# Nanobody design against secondary thiamine-phosphate synthase enzyme

This site on the secondary thiamine-phosphate synthase enzyme from Gammaproteobacteria posed a mixed chemical problem. A helix rich in aspartates lay beside loops carrying a tryptophan, an alanine and several polar groups. A binder had to cover the nonpolar surfaces without stripping water from charged and polar groups that it could not pair with.

Target sequence: MKIYQTTLAFHTSNRGTFNITDDIDDVIAESDISIGLCHVFCQHTSASLIVTENADPTVRQDIEYWMKKNVIDGDRNFHHNYEGDDDMSGHIRTILTETSHTLPISNGELNLGTWQGLFLYEHRIGRFNRQVIVTIQGE

Starting nanobody: QVQLQESGGGLVQAGGSLRLSCAASGNERRLNPIGWYRQAPGKEREFVAAISDDGETKYADSVKGRFTISRDNAKNTVYLQMNSLKPEDTAVYYCASVYRSYWGQGTQVTVSS

Here is the predicted structure of the unmutated complex.
Amino acid sequence: MKIYQTTLAFHTSNRGTFNITDDIDDVIAESDISIGLCHVFCQHTSASLIVTENADPTVRQDIEYWMKKNVIDGDRNFHHNYEGDDDMSGHIRTILTETSHTLPISNGELNLGTWQGLFLYEHRIGRFNRQVIVTIQGE
Amino acid sequence: QVQLQESGGGLVQAGGSLRLSCAASGNERRLNPIGWYRQAPGKEREFVAAISDDGETKYADSVKGRFTISRDNAKNTVYLQMNSLKPEDTAVYYCASVYRSYWGQGTQVTVSS
């Protein structure tokens, strides 16, 4: 039984979803683990991780539309508003999605469904650096 | 490494047909699904169609009924049959391994009115 852990840094260019599936598979290749579990943890309160459809980006466009409609940037009823209009909405969006995922490893790569991708979901407007801890346990 | 090579682009009159091919080589990693995307000048790249190893397909609404994606696993090749072409279909067409985010260099399709 092996354990491998590393931290990935991502440069997000704006609010949106960034496919990181291939970056995680590269970590699995580095670990030399063929079967097991991959845990991914986003070390932020205004960015998160989602597993959703990978082929048609209109799926993720509609997810963002829903988020924008339901979690208003700069809602005047927010008490936390001194760090920009997108800060409190970023926290709420992160609570509504996942900070972490545990994903299966088979044959030395993520065993996701054909149409599934793992995405970093940046909830803030502008450029940020985001760190994701990847922990792999298996054989 | 994985390489994706598109072919079959060209100039065609509106109402015409073209068949694009995507040959994949160097399959050390999972390439399923494989898809087609396109980018017109000054526009963002958009989804066209994708196909899985076992033949499941997805299509953008703008091409449903006109375009057909298919796969020959023996040749490791994916095809895009484009019928009833419109000037709005003019773009550079890219083949991609959707899961791996690998992209070909693109092939130009120009549809004249």

All structures and outcomes here were computed rather than measured, with each swap judged by comparing predicted interfaces. Residues are numbered sequentially along each chain, not by an antibody scheme.

## Step 1: R29D + R30K + N32V + S52I

With R29D + R30K + N32V + S52I, the modelled interaction became much weaker, and the starting design remained the current lead. In its CDR1, Arg29 had formed salt bridges with target Asp22 and Asp26, while Arg30 and Asn32 had hydrogen-bonded to the target's Leu112 backbone and Thr114, respectively. Ser52 in CDR2 had rested against target Trp115. The variant could not be placed reliably. Repulsion between the new Asp29 and the acidic helix was plausible, but no swap was isolated.

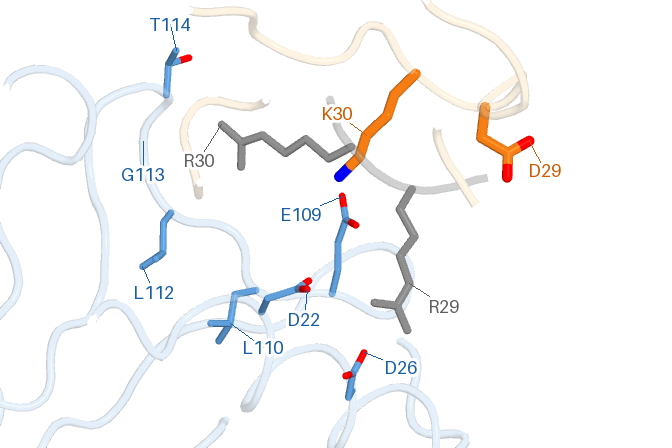
R30K and R29D laid onto the earlier pose near target Asp22, Asp26 and Leu112, with old side chains gray, new ones orange and target residues blue. In every panel, a dashed line is a polar contact in that particular model; a bond that most other predictions lack is treated as absent in the text.

## Step 2: R30S + I51P + E56R + S101N

R30S + I51P + E56R + S101N greatly weakened the modelled interaction. Binder Arg30 had bonded to the target's Leu112 backbone, and binder Glu56 had both lain against and hydrogen-bonded to target Trp115. Binder Ile51 and Ser101 had only grazed the target. No dependable pose emerged, so lost hydrogen bonds could not be separated from possible distortion of CDR2 by proline.

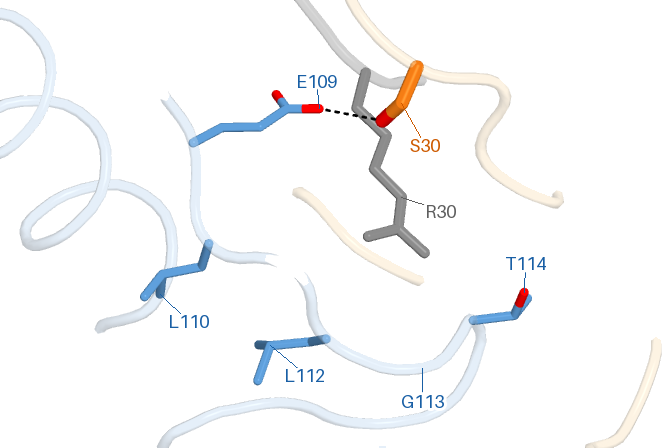
R30S beside target Glu109, Leu112 and Thr114.

## Step 3: R29N + A50M

The pair R29N + A50M left the modelled interaction far weaker. Binder Asn29 hydrogen-bonded to target Glu109 in place of the arginine's salt bridges to Asp22 and Asp26. Binder Met50 kept the contact with target Trp115 and also reached Ala55, which binder Val98 no longer touched. Binder Arg30 lost its bond to the target backbone. Lost charge pairing or crowding by methionine could each have contributed.

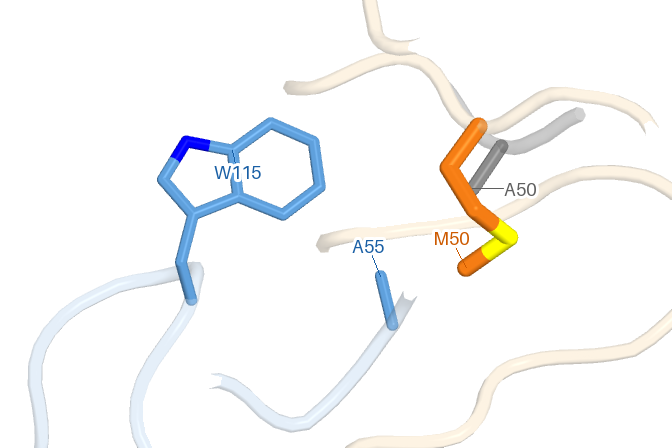
A50M with target Ala55 and Trp115.

## Step 4: R29E + N32D + K58W + Y102N

After R29E + N32D + K58W + Y102N, the modelled interaction was much weaker than in the current lead. Binder Lys58 had paired with target Glu53 and lain along Trp115, whereas binder Tyr102 had hardly reached Asp22. The swaps removed that lysine's charge and put carboxylates in CDR1, where Arg29 had met the acidic helix and Asn32 had bonded to target Thr114. This suggested a charge mismatch, though there was no trustworthy pose to confirm it.

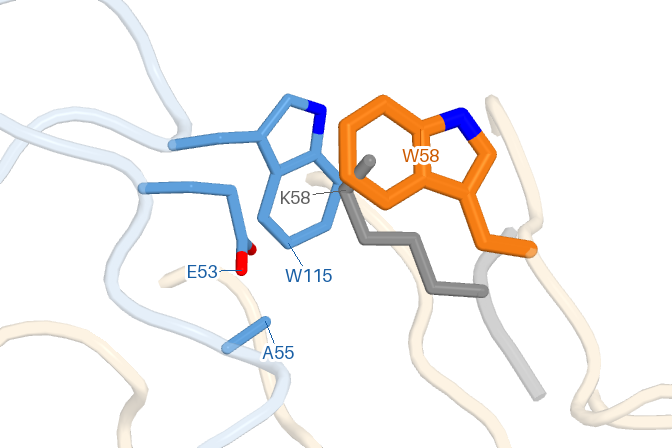
K58W near target Glu53, Ala55 and Trp115.

## Step 5: R30I + E56M + K58N + V98N

Combining R30I + E56M + K58N + V98N weakened the modelled interaction sharply. Binder Arg30, Glu56 and Lys58 had made polar contacts with target Leu112, Trp115 and Glu53, respectively, and Val98 in CDR3 had sat against target Asn54 and Ala55. The variant's position was uncertain, and with so much of the interface altered, no single swap could be blamed.

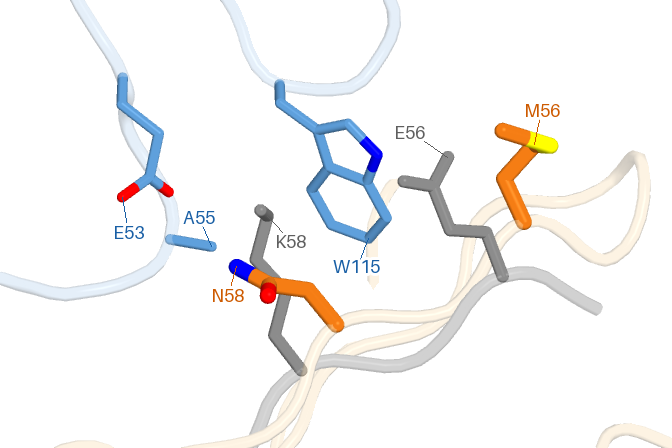
K58N and E56M alongside target Glu53, Ala55 and Trp115.

## Step 6: K58F + S101Y

K58F + S101Y produced a much weaker modelled interaction. Phenylalanine could in principle cover target Trp115, but could not replace the salt bridge from binder Lys58 to target Glu53. Tyrosine added bulk where binder Ser101 had just brushed target Asn19. Either change might explain why the prediction found no convincing placement.

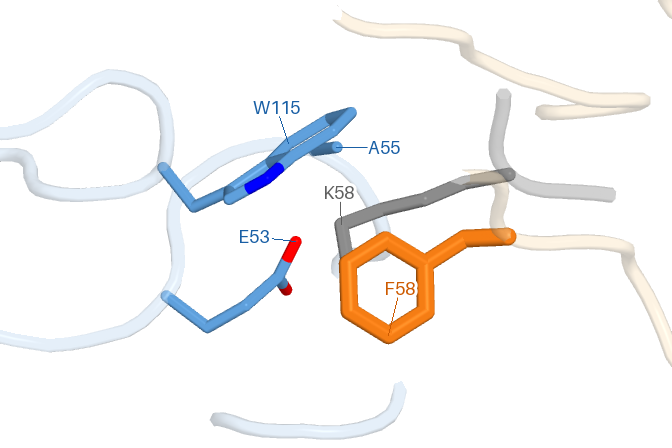
K58F shown with target Glu53, Ala55 and Trp115.

## Step 7: I51L

The single swap I51L made the modelled interaction weaker. Leucine, like isoleucine, scarcely touched target Trp115, so its own contacts did not explain the result. Elsewhere, binder Arg30 exchanged its bond to the target's Leu112 backbone for contact with Glu109, and framework Phe47 lost touch with target Pro57, suggesting an indirect effect.

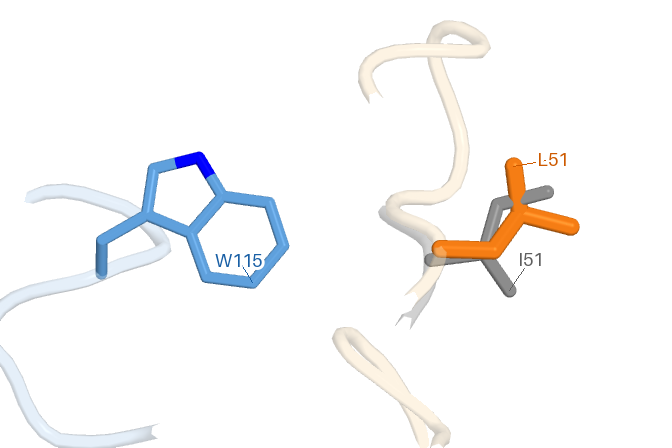
I51L and target Trp115.

## Step 8: P33S + S101Y

With P33S + S101Y, the modelled interaction weakened greatly. Binder Pro33 had fitted against target Thr114 and Trp115, and serine offered less nonpolar surface and a looser backbone. As in step 6, a variant with Tyr101 had no reliable pose. That cast suspicion on a large ring near target Asn19, although S101Y was never tested alone.

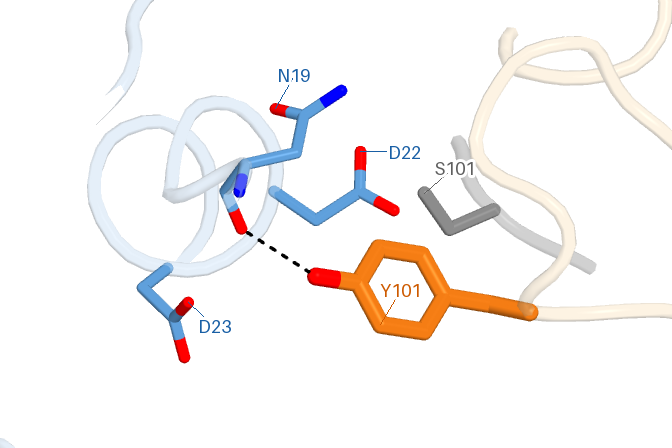
S101Y near target Asn19, Asp22 and Asp23.

## Step 9: I51L + Y99F

For I51L + Y99F, the modelled interaction came out weaker than the current lead's. Binder Tyr99 had nestled against target Thr21 and Leu112 while hydrogen-bonding to Asp25 and the Leu110 backbone. Phenylalanine kept the packing but, lacking the hydroxyl, lost those bonds. Binder Ser101 gained a bond to target Asn19, and binder Asn32 lost its bond to Thr114. Since I51L was already unfavorable alone, the share due to Y99F was unclear.

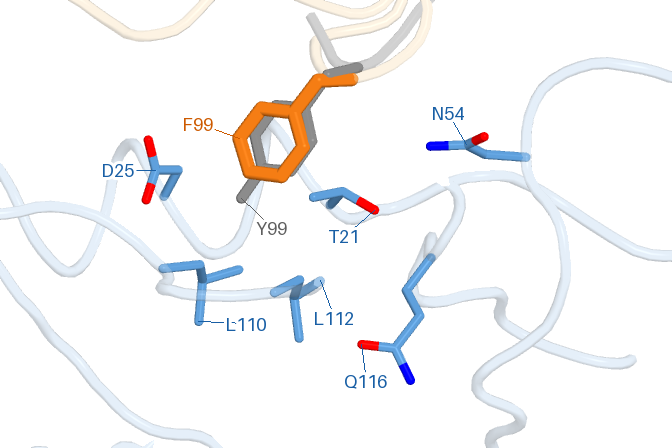
Y99F among target Thr21, Asp25, Leu110 and Leu112.

## Step 10: R29K + P33F

R29K + P33F made the modelled interaction far weaker. Although still positive, binder Lys29 lay against target Glu109 instead of bridging to Asp22 and Asp26. Binder Phe33 touched target Thr114 but not Trp115. Binder Arg30 switched to target Asp22, and binder Tyr99 lost contact with Leu112. Keeping the charge had not preserved the arrangement, perhaps because lysine bonds differently from arginine or because the new ring displaced CDR1.

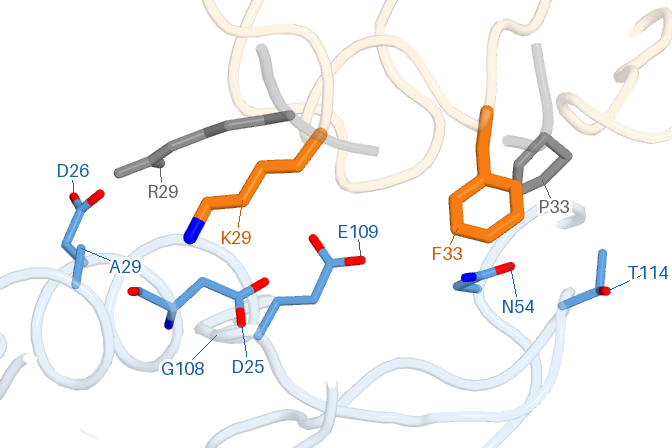
R29K and P33F with target Asp26, Glu109 and Thr114.

## Step 11: E28P + P33L + V98R + Y99F

The set E28P + P33L + V98R + Y99F gave a much weaker modelled interaction, and the pose shifted. Binder position 28 still made no steady contact, while Leu33 retained proline's contacts with target Thr114 and Trp115. Binder Arg98 bonded to the target backbone at Leu112 and Gly113 rather than covering Asn54 and Ala55, and binder Phe99 met Thr21, Asp22 and Gly117. Binder Arg100 lost its salt bridge to target Asp22 and approached target Arg60, a probable source of repulsion.

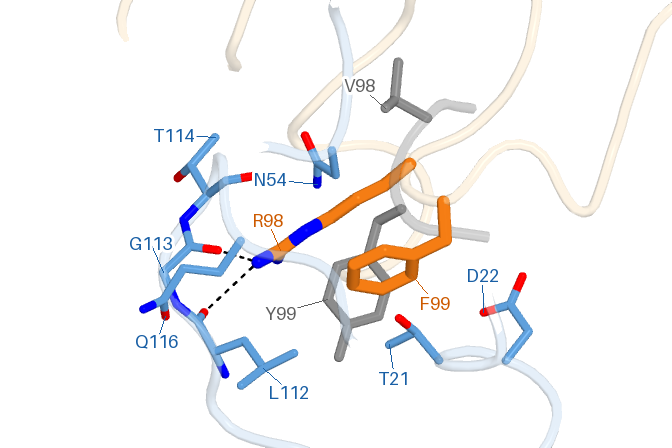
Y99F and V98R near target Thr21, Asp22, Leu112 and Gly113.

## Step 12: Y99F

On its own, Y99F weakened the modelled interaction by a large margin. The ring left tyrosine's partners and settled against target Asn54. Binder Arg100 lost its salt bridge to target Asp25, and the CDR1 bonds to target Leu112 and Thr114 disappeared. Hydrogen bonding from position 99 therefore seemed to help locate CDR3. Why the same swap cost less alongside I51L remained unclear.

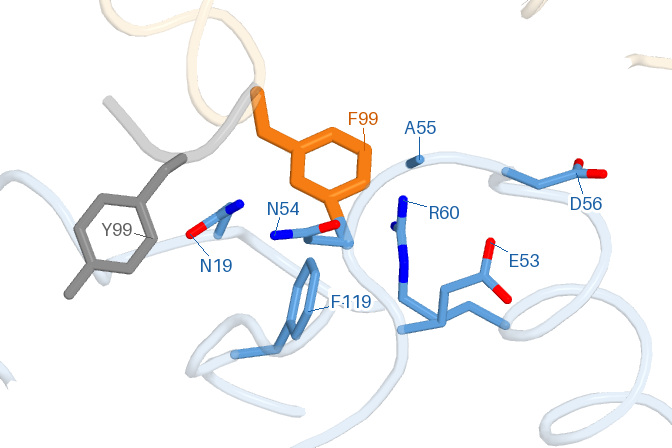
Y99F near target Asn19, Asn54 and Ala55, with the old binder laid onto the new pose.

## Step 13: Y99W

Y99W led to a weaker modelled interaction. Binder Trp99 still touched target Thr21, but gave up the contact with Leu112 and the hydrogen bonds to Asp25 and Leu110. CDR1 rearranged, with Arg29 bridging to target Asp25 and Arg30 to target Asp26. Neither these pairings nor the larger ring appeared to make up for tyrosine's polar contacts.

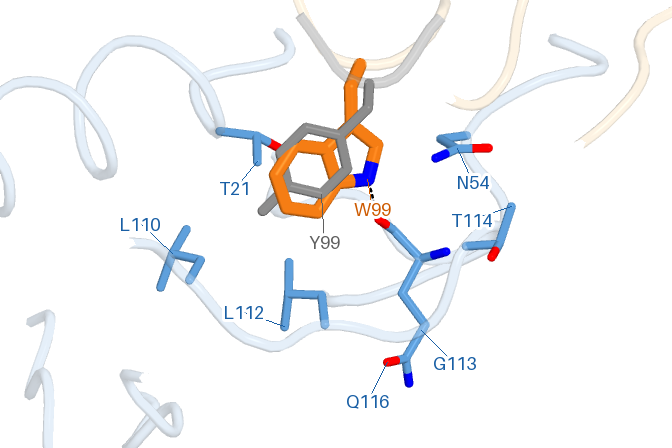
Y99W beside target Thr21, Leu110 and Leu112.

## Step 14: S52Y

Under S52Y, the modelled interaction became much weaker. The binder's small Ser52 had sat directly against target Trp115, and the tyrosine variant could not be positioned with confidence. Lack of room for the ring was a likely reason. The starting design was still the current lead.

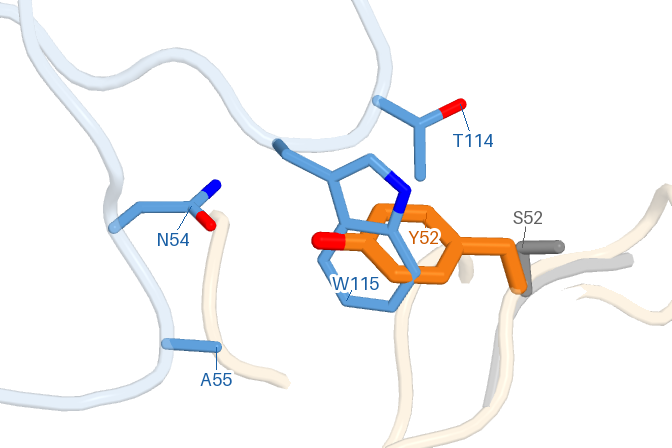
S52Y laid onto the earlier pose, near target Thr114 and Trp115.

## Step 15: R100S

R100S made the modelled interaction stronger, and this variant became the current lead. Binder Arg100 had formed salt bridges with target Asp22 and Asp25, whereas serine hydrogen-bonded to Asp22. Binder Arg30 now paired with Asp22, binder Arg29 took over the bond to the target's Leu112 backbone, and the backbone of binder Tyr99 bonded to target Asn19.

The gain came even though binder Asn32 lost its bond to target Thr114 and Tyr99 no longer lay against Leu112. A shorter side chain may have let CDR3 settle closer while CDR1 supplied the positive charge.

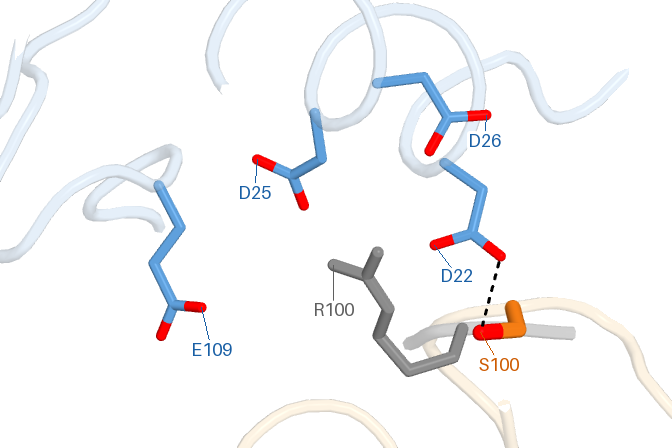
R100S with target Asp22, Asp25 and Asp26.

## Step 16: P33L + Y99N

Adding P33L + Y99N to the current lead strengthened the modelled interaction, and both swaps were carried forward with R100S. Binder Leu33 kept contact with target Trp115 but not Thr114. Binder Asn99 gave up target Asp25, stayed against Thr21, hydrogen-bonded to Asn19 and Asn54, and made a backbone-to-backbone bond with Asp22. In CDR1, Arg29 gained a salt bridge to target Asp26, and Arg30 traded its bridge with Asp22 for one with Asp23.

Unlike phenylalanine or tryptophan, asparagine had found new polar partners, which may explain the result. Neither swap was isolated, however, and the background now included Ser100.

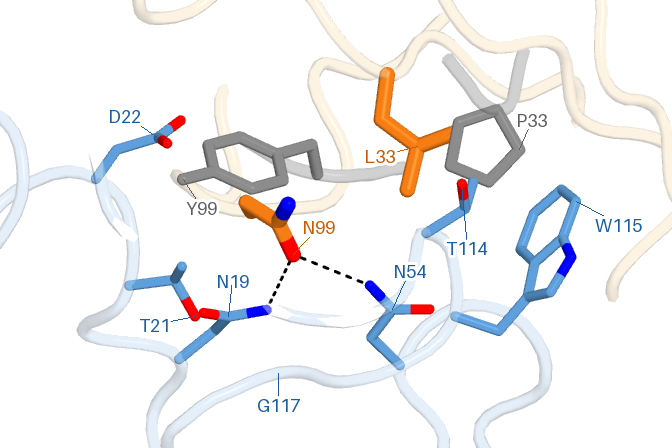
Y99N and P33L near target Asn19, Thr21, Asp22, Asn54 and Trp115.

## Step 17: R30H + N32R + D53V + V98I

With R30H + N32R + D53V + V98I, the modelled interaction grew stronger, and all four swaps entered the current lead. Binder Asn32 had only skimmed target Glu109, but arginine formed salt bridges with both Glu109 and Asp25. Binder His30 lay against target Asp22 and Asp26 and hydrogen-bonded to the latter, replacing Arg30's salt bridges. Binder Arg29 moved from target Asp26 to Asp25 and also bonded to the Gly108 backbone.

Binder Ile98 extended valine's contact with target Asn54 to Ala55. Binder position 53 made no steady contact before or after, though removing its negative charge may have suited the acidic target. The individual contributions could not be separated.

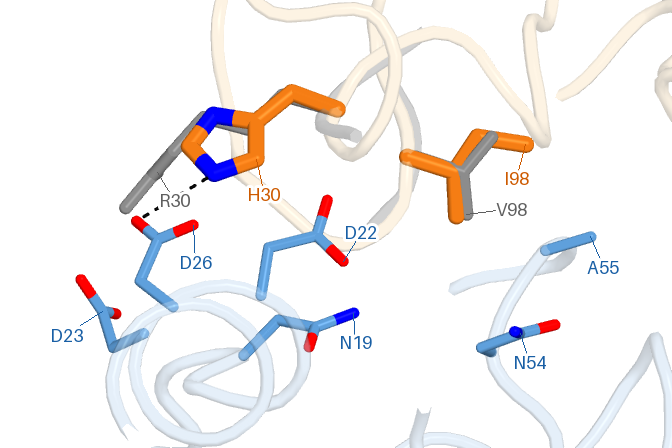
R30H and V98I with target Asp22, Asp26, Asn54 and Ala55.

## The resulting design

The best design was that of step 17, carrying R30H + N32R + P33L + D53V + V98I + Y99N + R100S. Its modelled interaction was far stronger than the starting nanobody's, and its interface was predicted with confidence.

Final sequence: QVQLQESGGGLVQAGGSLRLSCAASGNERHLRLIGWYRQAPGKEREFVAAISVDGETKYADSVKGRFTISRDNAKNTVYLQMNSLKPEDTAVYYCASINSSYWGQGTQVTVSS

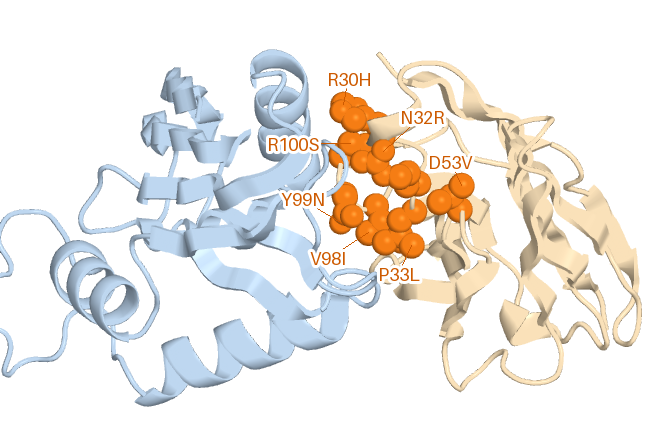
The whole final complex, with the target pale blue, the binder pale orange and the side chains that differ from the start as orange spheres.

## What this target wants from a binder

At the acidic patch, the predictions favored well-placed positive charges and hydrogen-bond donors in CDR1: Arg29 and Arg32 at target Asp25, Arg32 also at Glu109, and His30 at Asp26. Placement seemed to matter more than total charge, since serine outperformed a salt-bridging arginine at binder position 100. Beside that serine, they favored an aliphatic residue at 98 over target Asn54 and Ala55, and a side chain at 99 that made hydrogen bonds, ultimately asparagine.

Around target Trp115, the favored design used binder Leu33, Ala50, Glu56 and Lys58, with the lysine also pairing with target Glu53. The framework contributed too, with Tyr37 bonding to the target's Ala55 backbone, Phe47 covering Ala55 and Asp56, and Glu44 bonding to Gln61.

Single swaps on the starting design argued against tyrosine at binder position 52, leucine at 51, and phenylalanine or tryptophan at 99. The predictions also disfavored every variant that replaced binder Arg29, Glu56 or Lys58, added acids to CDR1, or put tyrosine at 101, though those warnings rested on combined swaps alone.